# Minibinder mutants against AGR378Cp

The target is AGR378Cp from Eremothecium.

Target sequence: MAGSEVARRPVQIAEFKTAVRELSQQELAAARQALEARARQLARTSERLARHVQELEQQEGEGGNLALFRTSLRENEVVLGNCRERLEAVGLEEEFRGYAGATAADGRPQKQARAHN

Starting minibinder: MEELKELEKLVEKLIKMIENNENYENVDSPKGEEFVEILYKIYELIKKIKNKNIKQIFLVLFEIYEDGGFAISRKTFERLLKKLLKEVRKELK

Computed backbone of the complex, before any changes:
Amino acid sequence: MAGSEVARRPVQIAEFKTAVRELSQQELAAARQALEARARQLARTSERLARHVQELEQQEGEGGNLALFRTSLRENEVVLGNCRERLEAVGLEEEFRGYAGATAADGRPQKQARAHN
Amino acid sequence: MEELKELEKLVEKLIKMIENNENYENVDSPKGEEFVEILYKIYELIKKIKNKNIKQIFLVLFEIYEDGGFAISRKTFERLLKKLLKEVRKELK
């Protein structure tokens, strides 16, 4: 259940940002597409959970599962927020690489792009 | 009673597959196929269950699964399954 060595920790945003700089152009685009797809699916899941929470909140008597679905919704929204944060990081790197191509591409993106493609 | 005992067994197996990280999210793998098969077996059993809380937990999970596969986070998926198991065990007492 709660043992950190039993459960794999999520990659922290700082670690993700560092890894993004190492990706080839193709890998970066693939990461964006995968994160976008996952974000859409998580958002649909949040919508469904929110609907069920709303239905239970409107019912007379306590829904035995209201707390469960509220917790599940909150957890899903944290995961979705993390996913969107990673999307933002990918987008900023894509933008940086566009600027680096216009000024001096000898820095990080040109070297990384050669190593991966 | 028999339905509840079979349900307990199937839910326990799903939880173990998740806890053991058994490649269940890859639906084309043998473990992914087994996971999906168990989900559909539970769906058929749940039709025979009278306990409203048990039915609701699973049907919500199944609805989410059908809409997007494993879109729900692993932590949330485990939480729903573990609560389902707890409610089934409570009913068996």
């Amino acid at each position: 259940m709660a043992g950190s060595e039993v459960a794999r920790r999520p990659v922290q945003i700082a670690e993700f940002k560092t890894a993004v700089r190492e990706l080839s152009q193709q890998e970066l685009a693939a990461a964006r597409q995968a994160l976008e797809a996952r974000a859409r699916q998580l958002a649909r899941t949040s919508e469904r959970l929110a609907r069920h929470v709303q239905e239970l909140e409107q019912q007379e008597g306590e829904g035995g599962n209201l707390a469960l679905f509220r917790t599940s919704l909150r957890e899903n929204e944290v995961v979705l927020g993390n996913c969107r944060e990673r999307l933002e990081a990918v987008g900023l790197e894509e933008e940086f690489r566009g600027y680096a191509g216009a000024t001096a591409a000898d820095g990080r993106p040109q070297k990384q792009a050669r190593a991966h493609n | 009673m028999e339905e509840l005992k079979e349900l307990e067994k199937l839910v326990e197996k799903l939880i173990k597959m998740i806890e053991n990280n058994e490649n269940y999210e890859n639906v084309d793998s043998p473990k992914g196929e087994e996971f999906v098969e168990i989900l559909y077996k539970i769906y058929e059993l749940i039709k025979k269950i009278k306990n409203k809380n048990i039915k609701q937990i699973f049907l919500v999970l199944f609805e989410i699964y059908e809409d997007g596969g494993f879109a729900i986070s692993r932590k949330t998926f485990e939480r729903l399954l573990k609560k389902l198991l707890k409610e089934v065990r409570k009913e068996l007492k």

All structures here are computed, and every effect on binding is a prediction drawn from them that no experiment has tested.

## 1. G68P

With G68P, the design is expected to be a weaker binder. Gly68, in binder helix 3, grazes the target's Gln41, while proline grazes its Arg44. Binder Glu63 gains a salt bridge to target Arg51, but binder Asp67 stops resting against target Arg48. Trading the most flexible residue for a rigid ring may shift this stretch of helix. The starting sequence remains the working design.

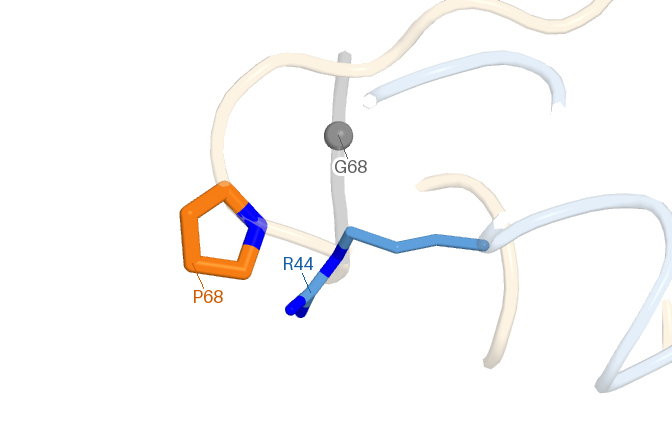
G68P beside target Arg44, with the old residue in gray, the new one in orange and the target in blue. Only one of the repeated predictions is pictured each time, with dashes for its possible hydrogen bonds; the discussion ignores those that don't recur across predictions.

## 2. E63P

E63P is expected to give a much weaker binder and is dropped. In binder helix 3, Glu63 lies along the target's Arg48, forms a salt bridge with it and hydrogen-bonds to target His52. The mutant cannot be placed reliably on the target. Proline removes the negative charge and tends to break helices, and either effect could be responsible.

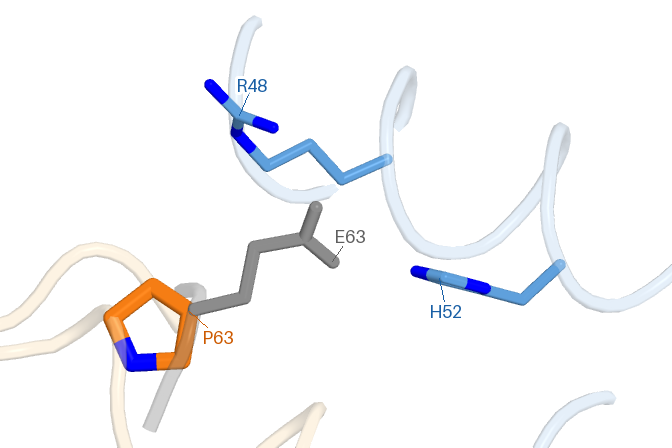
E63P laid onto the working design's pose, with target Arg48 and His52.

## 3. G68P+K75R+T76V

G68P+K75R+T76V is expected to bind about as well as the working design, which stays in place. Pro68 has no lasting contact with the target. In binder helix 4, Arg75 forms a salt bridge with target Glu75, which Lys75 only leans on. Val76 gives up threonine's hydrogen bond to Glu75 but sits against the target's Ser72, Glu75 and Asn76. Since G68P alone is unfavorable, the helix 4 changes may together offset it.

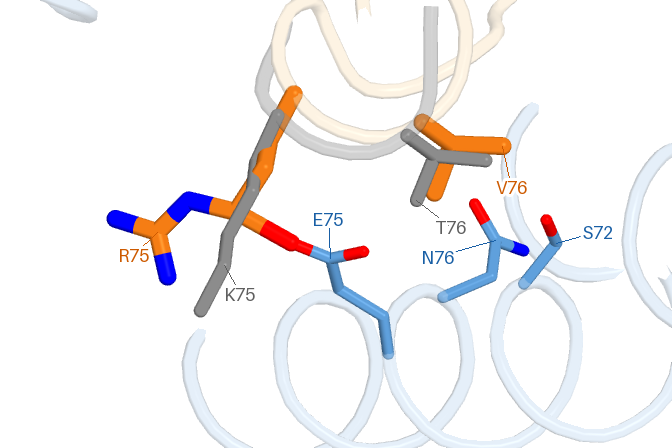
T76V and K75R with target Ser72, Glu75 and Asn76.

## 4. V60T

A weaker binder is expected from V60T, so valine stays. Val60, in binder helix 3, nestles against the rings of target His52 and Phe69, whereas the mutant has no dependable docking position. Threonine is close to valine in shape but swaps a methyl for a hydroxyl, suggesting that this spot needs a nonpolar surface.

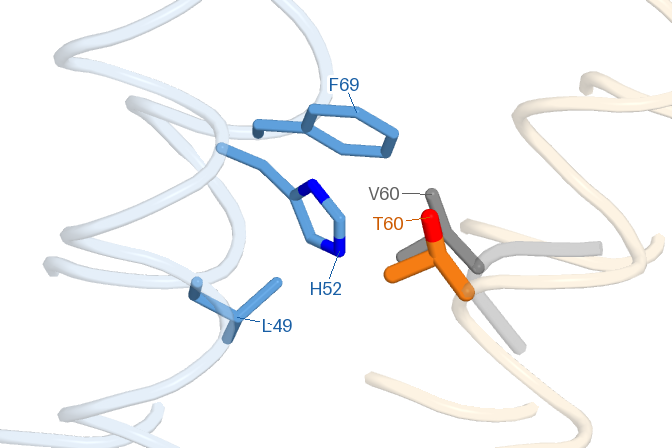
V60T among target Leu49, His52 and Phe69.

## 5. D67N

The D67N mutant is expected to be a much weaker binder and is set aside. Asp67, in binder helix 3, forms salt bridges with target Arg44 and Arg48. With asparagine, the modeled complex becomes uncertain. The side chain keeps its size and loses its charge, so attraction to these arginines is probably central to the interface.

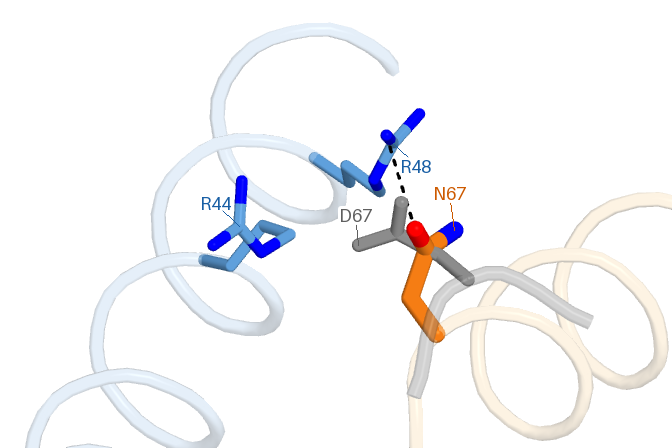
D67N with target Arg44 and Arg48.

## 6. Q56P+I64T+T76I

Together, Q56P+I64T+T76I are expected to make a much weaker binder, and none is kept. In binder helix 3, Gln56 contacts target Leu56 and Phe69 and hydrogen-bonds to target Asn65, while Ile64 covers target Thr45 and Leu49. Binder Thr76 hydrogen-bonds to target Glu75. The mutant finds no clear placement. A proline within the helix and a polar group at position 64 are plausible causes, but neither is tested alone.

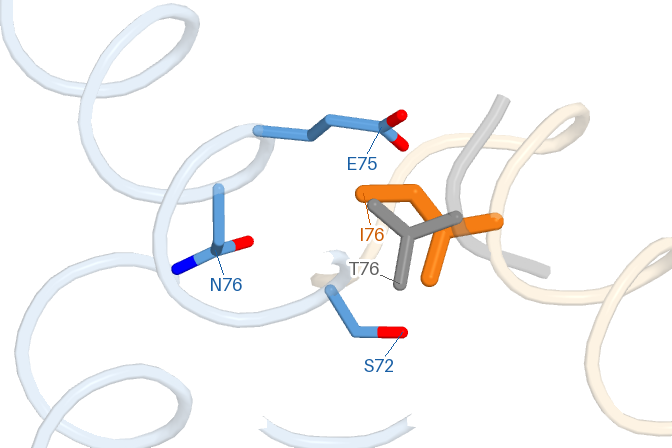
T76I with target Ser72, Glu75 and Asn76.

## 7. I57R+T76K

For I57R+T76K, the expectation is a much weaker binder, leaving the working design unchanged. Ile57, in binder helix 3, fits against target Asn65 and Leu68, and Thr76 meets target Ser72 and Glu75. Both become long and positively charged, and no trustworthy arrangement emerges. Lost nonpolar contact or crowding could explain this, though the changes cannot be separated.

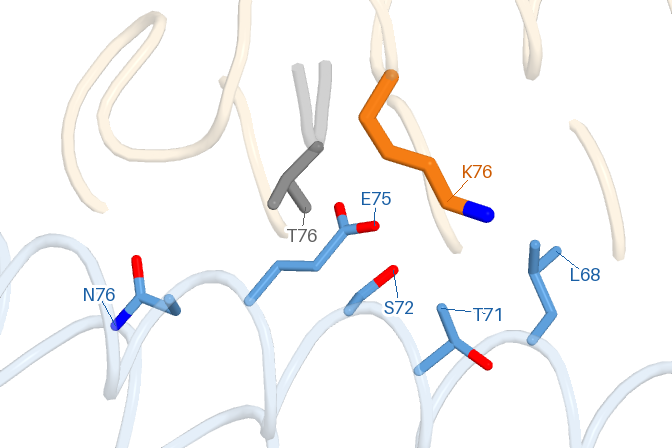
T76K with target Leu68, Thr71, Ser72, Glu75 and Asn76.

## 8. Q56N+E63T+K75N

Q56N+E63T+K75N is expected to be a much weaker binder and goes no further. Each change shortens a binder side chain that reaches the target: Gln56 to Asn65, Glu63 to Arg48 and His52, and Lys75 to Glu75. The mutant's position is too uncertain to assign new contacts. Losing the acid at position 63 may matter, but so may the lost reach elsewhere.

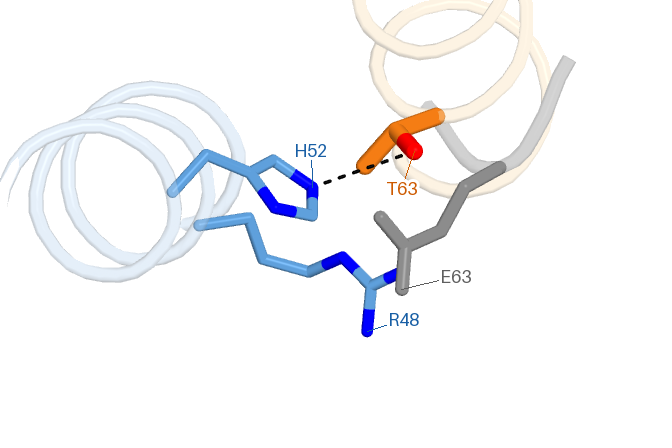
E63T with target Arg48 and His52.

## 9. I57K+E63R+K75R

A much weaker binder is expected with I57K+E63R+K75R, which is discarded. No convincing complex is modeled. Binder Arg63 would put a positive charge beside target Arg48, where glutamate forms a salt bridge, and Lys57 would bring charge to the nonpolar contact with target Leu68. These seem likelier causes than K75R, which also appears in the neutral mutant 3.

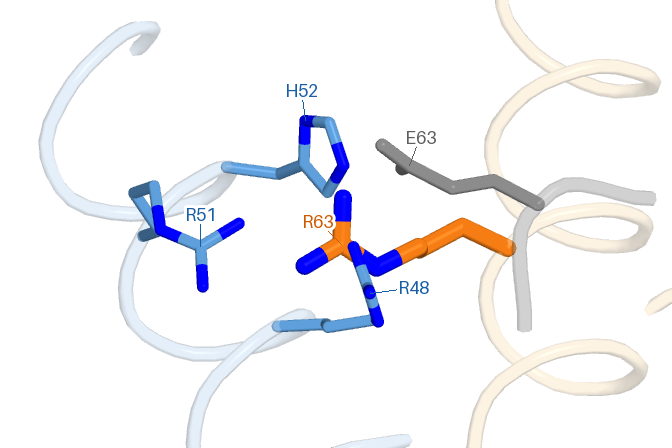
E63R laid onto the working design's pose, with target Arg48, Arg51 and His52.

## 10. S73P

With S73P, the design is expected to be a stronger binder. Ser73, in the binder loop before helix 4, only brushes target Arg38, Asn76 and Val79. Proline settles against the target's Glu75, Asn76 and Val79, and the backbone of binder Ala71 gains a hydrogen bond to target Arg38. The ring probably adds contact surface while steadying the loop. This becomes the working design.

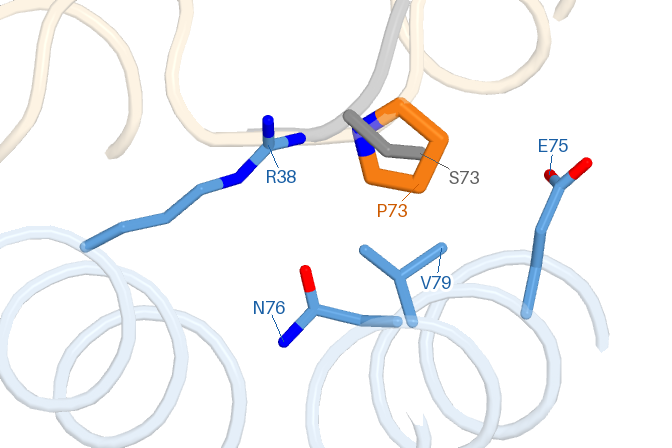
S73P with target Arg38, Glu75, Asn76 and Val79.

## 11. V27G+D28G

V27G+D28G is expected to give a stronger binder, and both changes are carried forward. These binder loop positions make no sustained contact with the target before or after, so contacts do not explain the gain.

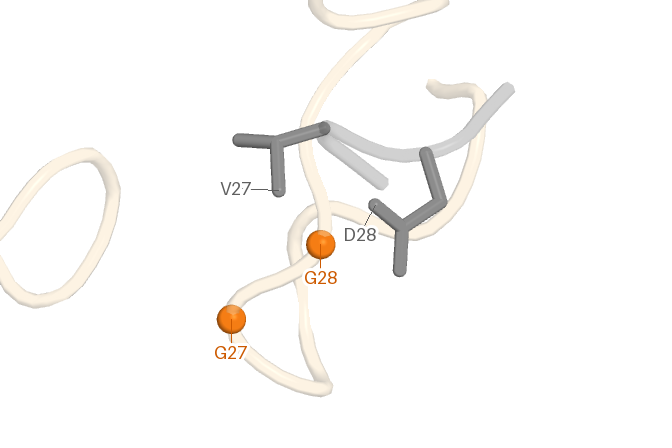
V27G+D28G with the old binder laid onto the new pose and no target residue close enough to draw.

## 12. K75R

The K75R mutant is expected to be neither a stronger nor a weaker binder, so lysine stays. In the working design, Lys75 only skims target Glu75, while arginine lies against it and forms a salt bridge. An extra ion pair need not help, perhaps because it costs both charges some of their contact with water.

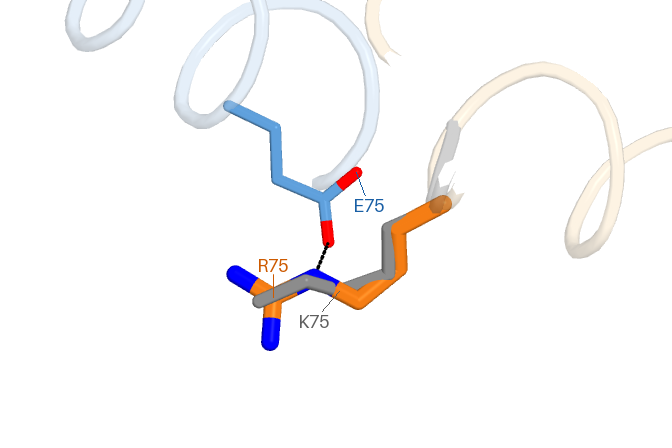
K75R and target Glu75, with the old binder laid onto the new pose.

## 13. A71M

A71M is expected to yield a weaker binder and is not adopted. At this binder loop position, alanine and methionine both touch target Gln41 and hydrogen-bond through the backbone to target Arg38. The longer nonpolar chain finds no new partner, and the contacts leave the decline unexplained.

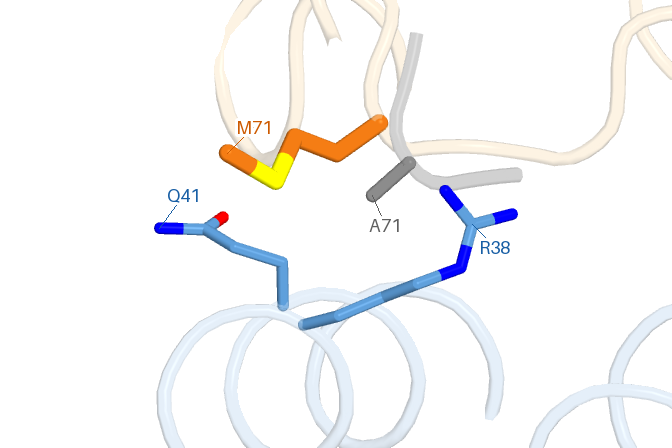
A71M with target Arg38 and Gln41.

## 14. I64V+F70K

From I64V+F70K, a much weaker binder is expected, so the working design stands. Binder Val64 retains isoleucine's contacts with target Thr45 and Leu49, and loop position 70 has no persistent target partner with either residue. Binder Asn53 gains a hydrogen bond to target Asn65, while binder Ala71 trades its backbone hydrogen bond to target Arg38 for simple contact. Phe70 may support the loop, or valine may fill its site less well; the pair does not distinguish these.

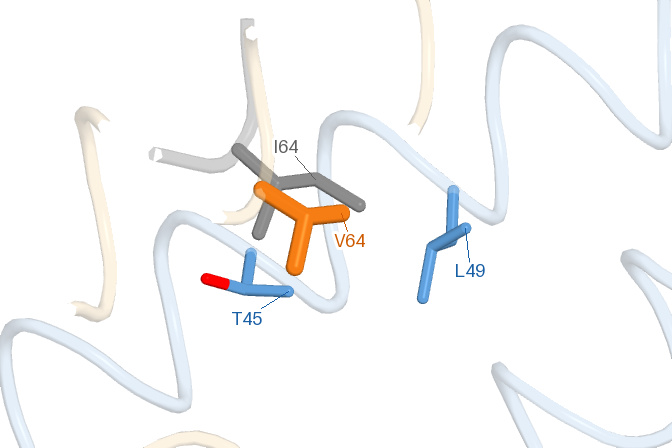
I64V with target Thr45 and Leu49.

## 15. A71Q+T76V+R79I

A71Q+T76V+R79I is expected to be a stronger binder and becomes the working design. Binder Gln71 leaves target Gln41 to lie against target Arg38, keeping the backbone hydrogen bond and adding one from its side chain. In helix 4, Val76 and Ile79 replace a hydrogen bond and a salt bridge to target Glu75 with nonpolar contact. Val76 also meets target Asn76, but the pair's old contacts with target Leu68, Thr71 and Ser72 lapse.

Elsewhere in the binder, Pro73 reaches target Leu42, Gln56 loses target Leu56 and Ile64 loses target Leu49. Better anchoring of the loop and a closer fit of helix 4 are both possible, and no single change can be credited.

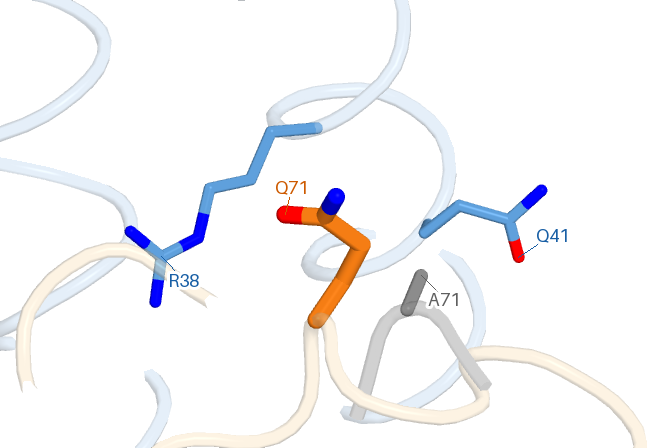
A71Q with target Arg38 and Gln41.

## 16. K83G

K83G is expected to make a stronger binder and is kept. Lys83, in binder helix 4, rests on target Leu68, which glycine hardly reaches. Binder Ile79 and Leu80 now meet target Ser72, and binder Asn53 presses against target Asn65. In the binder loop, Gln71 loses its packing against target Arg38, as does Pro73 against target Asn76. Removing the long side chain may let helix 4 sit closer.

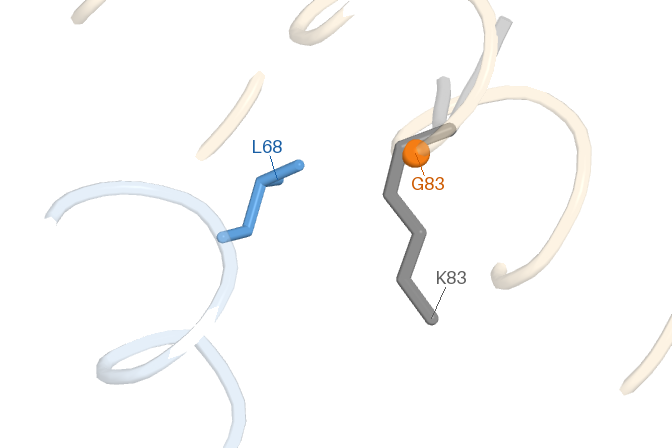
K83G with target Leu68.

## The resulting design and what the target wants

Mutant 16 is the best design overall. It carries V27G+D28G+A71Q+S73P+T76V+R79I+K83G and is expected to be a much stronger binder than the start, with a confidently modeled interface.

Final sequence: MEELKELEKLVEKLIKMIENNENYENGGSPKGEEFVEILYKIYELIKKIKNKNIKQIFLVLFEIYEDGGFQIPRKVFEILLKGLLKEVRKELK

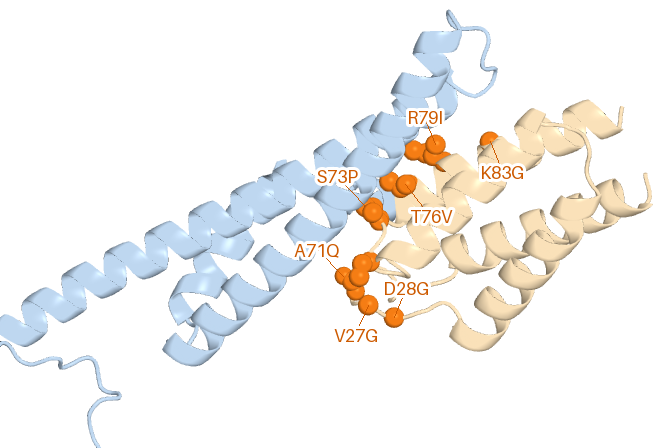
The final complex, with the target in pale blue, the binder in pale orange and side chains that differ from the start as orange spheres.

The predictions favor keeping binder helix 3 as it begins. Acids at positions 63 and 67 face the target's Arg44, Arg48 and Arg51. Nonpolar Ile57, Val60 and Ile64 cover target Leu68, Phe69 and Thr45 respectively, while Gln56 and the backbone of Asn53 hydrogen-bond to target Asn65. Single changes support positions 60, 63 and 67, whereas the case for 56, 57 and 64 rests on combinations.

In the following binder loop, the models favor a backbone hydrogen bond from position 71 to target Arg38, and proline at 73 against target Leu42 and Val79. In helix 4 they favor nonpolar Val76, Ile79 and Leu80 along the target's surface from Leu68 to Asn76, with glycine rather than lysine at 83.

The predictions argue against neutralizing or reversing the helix 3 acids, putting polar groups on that helix's nonpolar face, or placing proline within it. Methionine at binder position 71 is also disfavored, and an added salt bridge from position 75 to target Glu75 brings no predicted gain.